The target is the transcriptional regulator SlyA from Pseudomonadota.

Target sequence: MLSNLTITQRTISMKPSIGLCIHQLSRLWRSVLDQELATLGLTQTTGVALVYIHAEGEGIAQTELARILAVEHPSLVRTLDQLVKLELIERRACQDDRRSKRLFLTEKGKALVEPVNTVRERCQLQVMQGLSEDQATQFQHTLNLLQSNALALTERSKNPT

Starting minibinder: SQFRERFRRFRRRFRRIEAAGGSASGEDIDRAIFAARFWYQESGDAEIRAELLEILERLRRLQ

This is the structural model for those sequences.
């Protein structure tokens, strides 16, 4: 009685891993935003930074913005240099700490925050198309959990036992 | 958490604007509206989203 039951063919899954899916999705989402923001003279990187400075409140410290955006300080410096060159932001020295610049929008920058955020909102709706409200809510919850776990592991490697 | 602390800072900003009423500057009201829409997009919490819709309605009445 070994013949038919022992000839079971294995089905090989060709699904990418969750990690690869997240990486690919992030790149595609950025590409969509870059295409839409190009007509405003911006990229995802500069547009997101501009919007966050406005939303978090003028005078946000450069170091705090890097922490909020989860980017390395040198990467943020390059983004802010581009925004200064475009005349969309100013950096002002903090009286107590010259290393900690504070960020302010110019009038030109303020004029762009609504168009940029409209693109952000539209792109999110388009990428999320086809998800029910429950699916979108559960997806956000799952992403928050994964991010919390990754943050905890990152903190562990800074302070190994 | 950092997310929760940032949201509490926004909520305090809204309360100050509402308390100022007619004395609040149009620019401050406009920025608060922008920030409320931003937080609505950033939050996955239904209760926070419901609160933000109420905040938006009240801010638009101040415009």
């Amino acid at each position: 009685m070994l013949s038919n039951l022992t000839i079971t063919q294995r089905t090989i899954s060709m699904k990418p891993s969750i990690g690869l899916c997240i990486h690919q999705l992030s790149r595609l989402w950025r590409s969509v935003l870059d295409q839409e923001l190009a007509t405003l003279g911006l990229t995802q990187t500069t547009g997101v930074a501009l919007v966050y400075i406005h939303a978090e409140g003028e005078g946000i410290a450069q170091t705090e913005l890097a922490r909020i955006l989860a980017v390395e300080h040198p990467s943020l410096v390059r983004t802010l240099d581009q925004l200064v060159k475009l005349e969309l932001i100013e950096r002002r020295a903090c009286q107590d700490d010259r290393r900690s610049k504070r960020l302010f929008l110019t009038e030109k920058g303020k004029a762009l925050v609504e168009p940029v955020n409209t693109v952000r909102e539209r792109c999110q709706l388009q990428v999320m198309q086809g998800l029910s409200e429950d699916q979108a809510t559960q997806f956000q919850h799952t992403l928050n959990l994964l991010q919390s776990n990754a943050l905890a592991l990152t903190e562990r490697s800074k302070n190994p036992t | 958490s950092q997310f929760r602390e940032r949201f509490r800072r926004f909520r305090r900003r809204f309360r100050r604007i509402e308390a100022a009423g007619g004395s609040a500057s149009g620019e401050d009201i406009d920025r608060a509206i922008f920030a409320a829409r931003f937080w609505y997009q950033e939050s996955g919490d239904a209760e926070i989203r419901a609160e933000l819709l109420e905040i938006l309605e009240r801010l638009r009445r101040l415009q």

All structures and changes in binding described here are computational predictions, not measurements.

The first step put glutamate in place of the binder's Arg31 and tyrosine in place of Gln41. This variant may well bind far less tightly than the starting design. Arg31 had rested against the target's His54 and Glu58, while Gln41 had touched Glu121 and hydrogen-bonded to Gln124. No reliable complex emerged, perhaps partly because the new glutamate would repel Glu58.

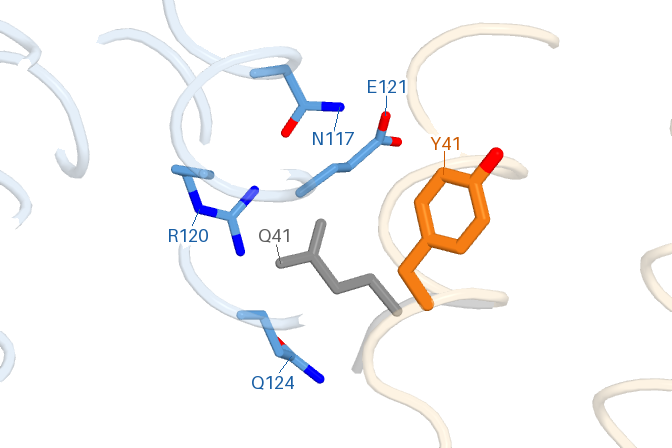
Tyrosine in place of Gln41, overlaid on the earlier pose near the target's Glu121 and Gln124, with the old side chain gray, the new one orange and target residues blue. Each close-up shows one of several predicted models, with close polar atoms joined by dashes; the discussion ignores those that don't recur across predictions.

With tyrosine in place of Phe34 and asparagine in place of Arg37, binding was probably far looser than at the start. In the binder's second helix, Phe34 had nestled among the target's Val51, His54, Ala55, Val113, Glu114 and Asn117, and Arg37 had formed salt bridges with Glu114 and Glu121. The variant could not be placed confidently; an added hydroxyl might crowd that pocket, and asparagine offers no charge.

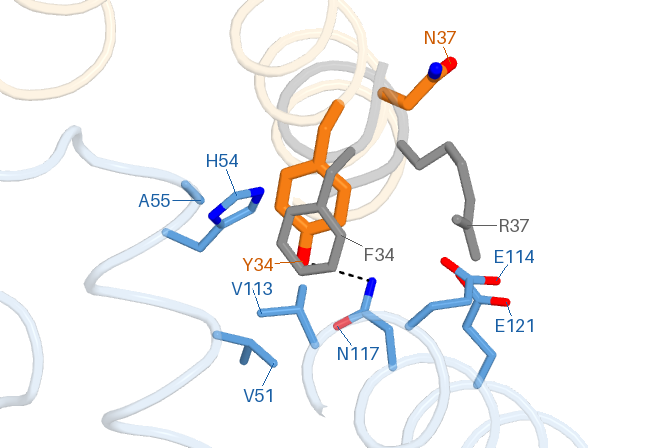
Tyrosine at 34 and asparagine at 37, with the target's Val51, His54, Glu114 and Glu121.

Tyrosine in place of Arg37, with arginine in place of Glu42, likely weakened binding greatly. Glu42 had hydrogen-bonded to the target's Tyr52 and paired with Arg120. The new pose was uncertain, but the replacements removed charge pairing at both positions and may have set arginine against arginine.

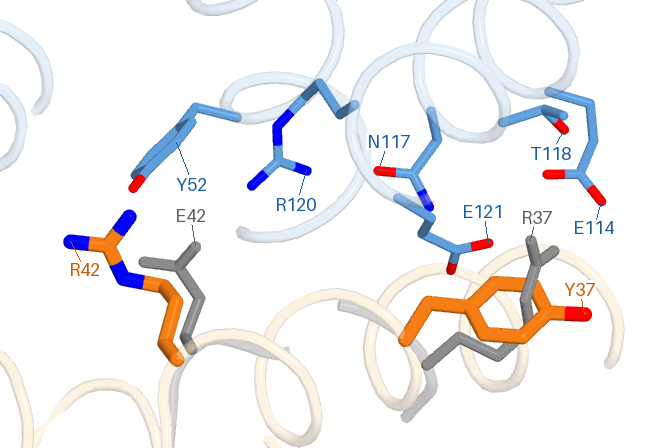
Tyrosine at 37 and arginine at 42, overlaid on the earlier pose by the target's Tyr52, Glu114, Arg120 and Glu121.

For leucine in place of Gln2 and arginine in place of Ser25, estimated affinity was higher than at the start, making this the best design so far. Leu2, in the first helix, lay against the target's Arg67 and Ile68 as glutamine had, plausibly offering a better hydrophobic match. Loop position 25 made no lasting contact before or after, though its contribution could not be excluded.

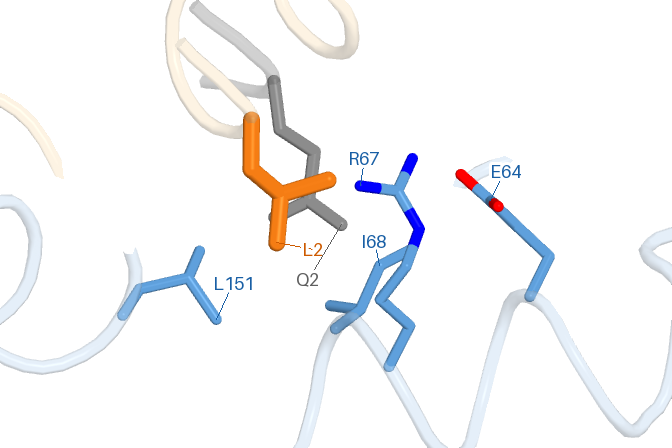
Leucine in place of Gln2, beside the target's Arg67 and Ile68.

On that background, isoleucine in place of Arg31 and serine in place of Gln41 brought a large predicted loss of affinity. Arg31 had touched the target's His54 and paired with Glu58, and Gln41 had leaned on Glu121. No dependable pose was found, and the shorter replacements may have lacked the reach for these partners.

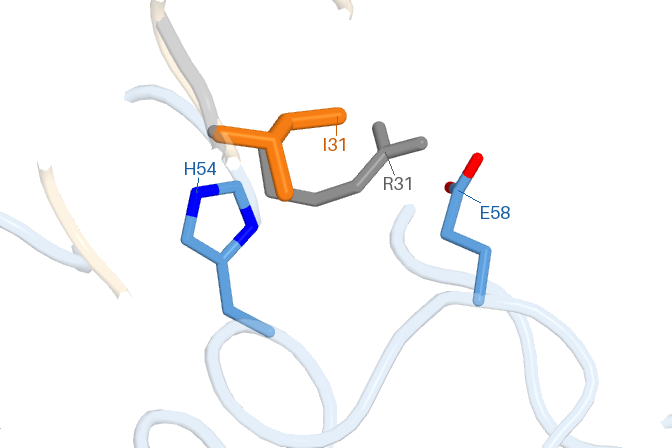
Isoleucine in place of Arg31, overlaid on the earlier pose by the target's His54 and Glu58.

A variant with glutamate in place of Arg13 and threonine in place of Phe34 may well bind far less tightly than the best design so far. Arg13 had donated a hydrogen bond to the backbone of the target's Ala55, which glutamate cannot do, and threonine would presumably underfill the pocket around Phe34. The complex itself remained uncertain.

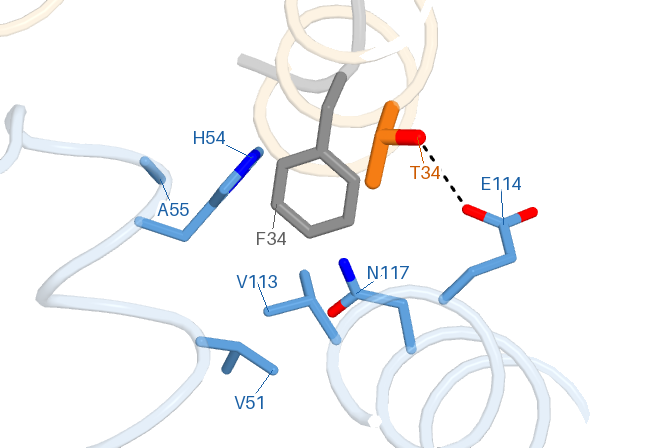
Threonine in place of Phe34, among the target's Val51, His54, Ala55 and Val113.

With lysine in place of Arg9 and glutamate in place of Phe34, binding was probably much looser. Arg9's salt bridges to the target's Glu56 and Glu64 gave way to a hydrogen bond with the Glu56 backbone. Glu34 hydrogen-bonded to His54 but lost the ring's packing and sat near Glu114, a likely source of repulsion. The binder's Leu2 also left Arg67.

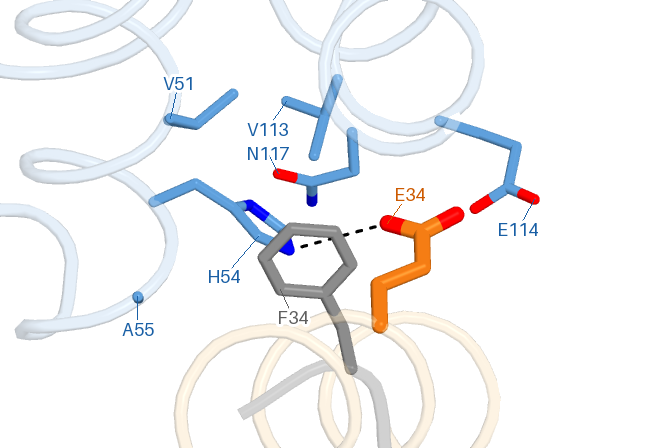
Glutamate in place of Phe34, near the target's His54 and Glu114.

Tyrosine in place of Leu2, with lysine in place of Glu42, likely weakened binding. Tyr2 moved from the target's Arg67 and Ile68 to Leu151. Lys42 kept the hydrogen bond to Tyr52 but lost the salt bridge to Arg120. New contacts, including the binder's Trp39 against Glu56 and Gln41 with Arg120, apparently did not compensate.

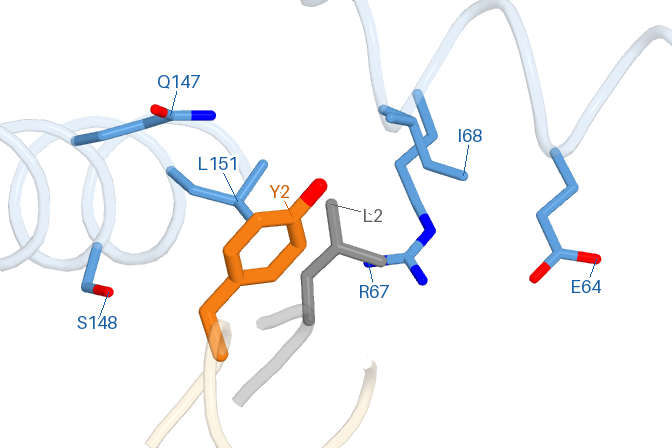
Tyrosine in place of Leu2, with the target's Arg67, Ile68 and Leu151.

For glutamine in place of Glu42 and alanine in place of Ser43, estimated affinity was higher, and both replacements joined the best design so far. Gln42 still hydrogen-bonded to the target's Tyr52, and its backbone bond shifted from Gln140 to Asn144. The salt bridge to Arg120 disappeared, while the binder's Gln41 gained a hydrogen bond there. Ala43, like the serine, only grazed the target. A negative charge at 42 thus seemed dispensable.

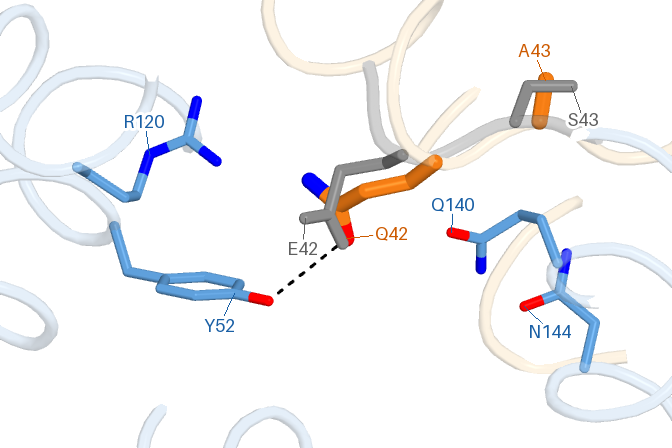
Glutamine at 42 and alanine at 43, with the target's Tyr52, Arg120, Gln140 and Asn144.

Next, alanine in place of Glu27 and glutamine in place of Arg37 gave a large predicted drop in affinity. Glu27 had paired with the target's Lys110, albeit near Glu107, and Arg37 with Glu114 and Glu121. Neither replacement held a stable contact, suggesting that the lost salt bridges mattered collectively.

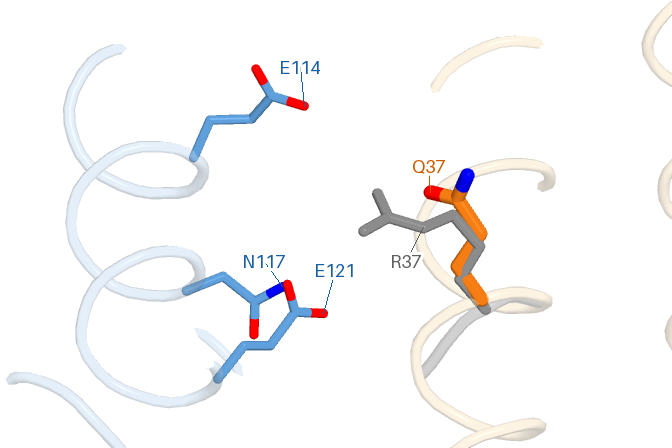
Glutamine in place of Arg37, near the target's Glu114 and Glu121.

The variant with methionine in place of Arg6 and valine in place of Phe38 may well bind far less tightly than the best design so far. Arg6 had lain against the target's Ile68 and paired with Glu56, while Phe38 had covered Val51, Tyr52, Ala55 and Arg120. No convincing complex formed; methionine lacks the charge, and valine is probably too small for that surface.

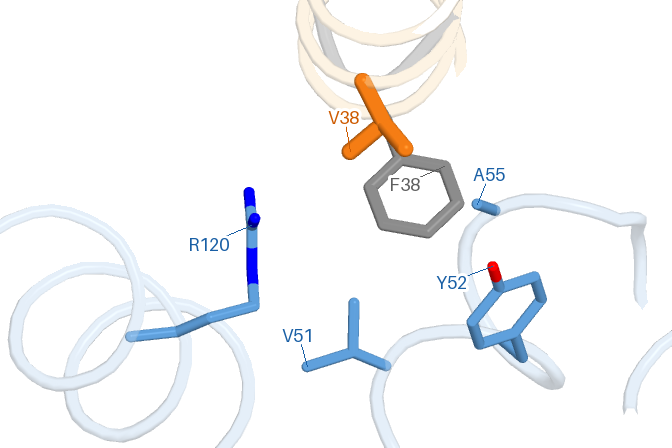
Valine in place of Phe38, overlaid on the earlier pose by the target's Val51, Tyr52, Ala55 and Arg120.

With leucine in place of Glu5 and serine in place of Arg37, binding was probably far looser. Glu5 had formed a salt bridge with the target's Arg67. The pose was unresolved, but neither uncharged replacement could have preserved the original ion pairs.

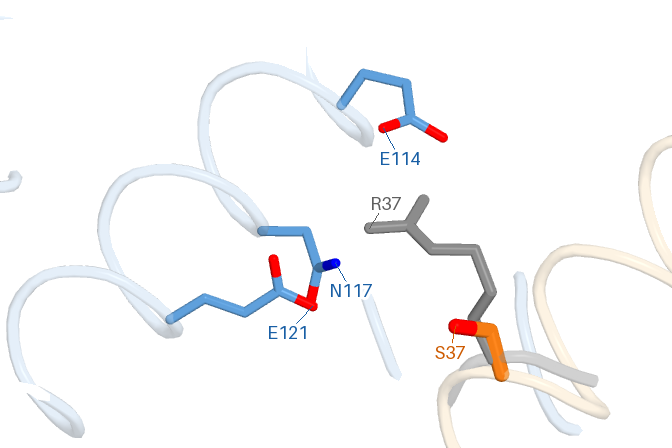
Serine in place of Arg37, near the target's Glu114 and Glu121.

Lysine in place of Arg13, again with serine in place of Arg37, likely weakened binding severely. Arg13 had hydrogen-bonded to the backbone of the target's Ala55 and Glu56, a span lysine's single amino group may struggle to cover. With no trustworthy pose, and Arg37 also gone, the lysine's own effect stayed unknown.

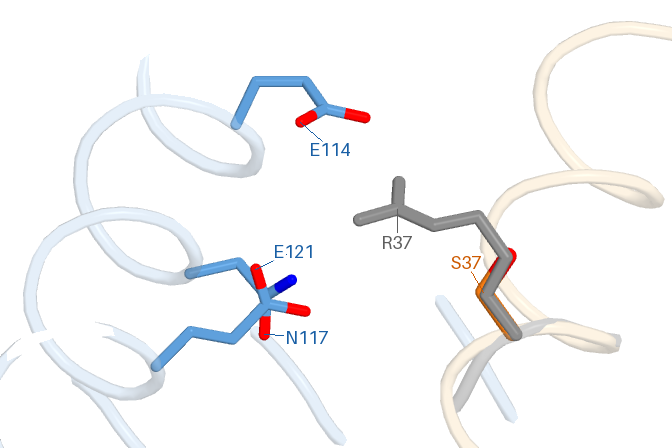
Serine in place of Arg37, overlaid on the earlier pose by the target's Glu114, Asn117 and Glu121.

For leucine in place of Arg6 and asparagine in place of Arg9, estimated affinity was much lower. Leu6 still touched the target's Ile68 and Asn9 brushed Glu64, but their predecessors' salt bridges to Glu56 and Glu64 were gone. Although the binder's Trp39 gained contact with Tyr52, packing seemed a poor substitute for charge at this acidic patch.

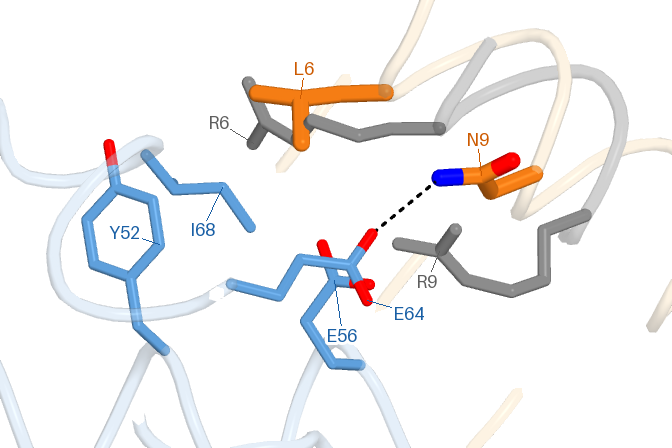
Leucine at 6 and asparagine at 9, with the target's Glu56, Glu64 and Ile68.

Tryptophan in place of Arg37 and methionine in place of Phe38 produced a large predicted loss of affinity. The variant could not be positioned reliably. Tryptophan cannot form salt bridges with the target's Glu114 and Glu121, and flexible methionine may cover Val51 and Tyr52 less well than a flat ring.

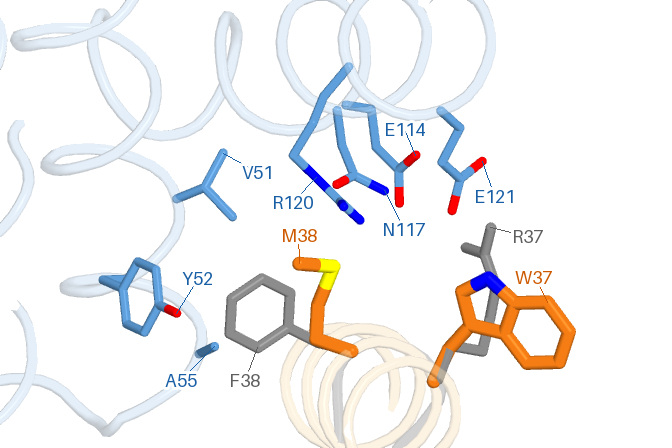
Tryptophan at 37 and methionine at 38, overlaid on the earlier pose by the target's Val51, Tyr52, Glu114 and Glu121.

A variant with glutamate in place of Arg8 and phenylalanine in place of Trp39 may well bind far more tightly than the best design so far, and both replacements were kept. Position 8 had no persistent target contact either way, and Phe39, like the tryptophan, only skimmed the target's Ala55 and Glu56. The binder's Arg37 even lost its salt bridge to Glu114, and Leu2 a contact with Leu151. The contacts did not explain the gain.

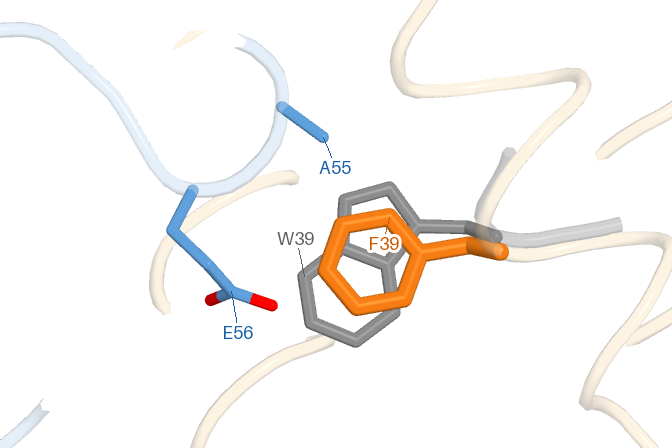
Phenylalanine in place of Trp39, beside the target's Ala55 and Glu56.

That variant was the best overall, with a confidently modelled interface and predicted binding far stronger than at the start. It carried Leu2, Glu8, Arg25, Phe39, Gln42 and Ala43.

Final sequence: SLFRERFERFRRRFRRIEAAGGSARGEDIDRAIFAARFFYQQAGDAEIRAELLEILERLRRLQ

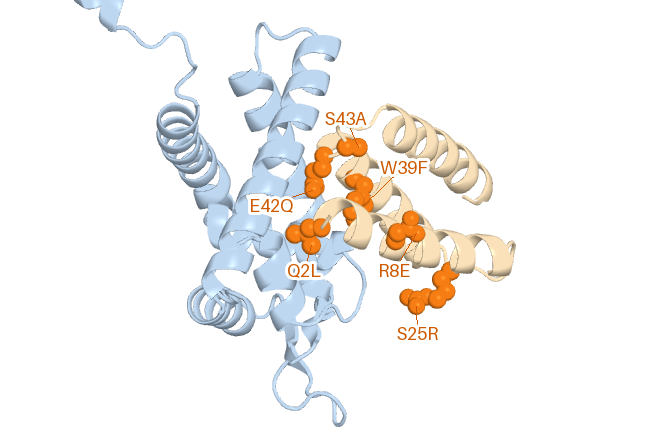
The final complex, with the target pale blue, the binder pale orange and side chains that differ from the start as orange spheres.

Because replacements came in pairs, the lessons for single positions are inferences. The predictions favor phenylalanines at binder positions 34 and 38, packed around the target's Val51 and Ala55. Around them, they favor arginines: at 6 and 9 for Glu56 and Glu64, at 13 and 31 for the backbone from Ile53 to Glu56, and at 37 for Glu121. At the edges, the favored design has leucine at 2 against Ile68, glutamates at 5 and 27 facing Arg67 and Lys110, and neutral glutamines at 41, bonding to Arg120 and Glu121, and at 42. The predictions argue against shrinking either central ring or making Phe34 polar, removing those arginines, or placing acidic side chains near the target's glutamates.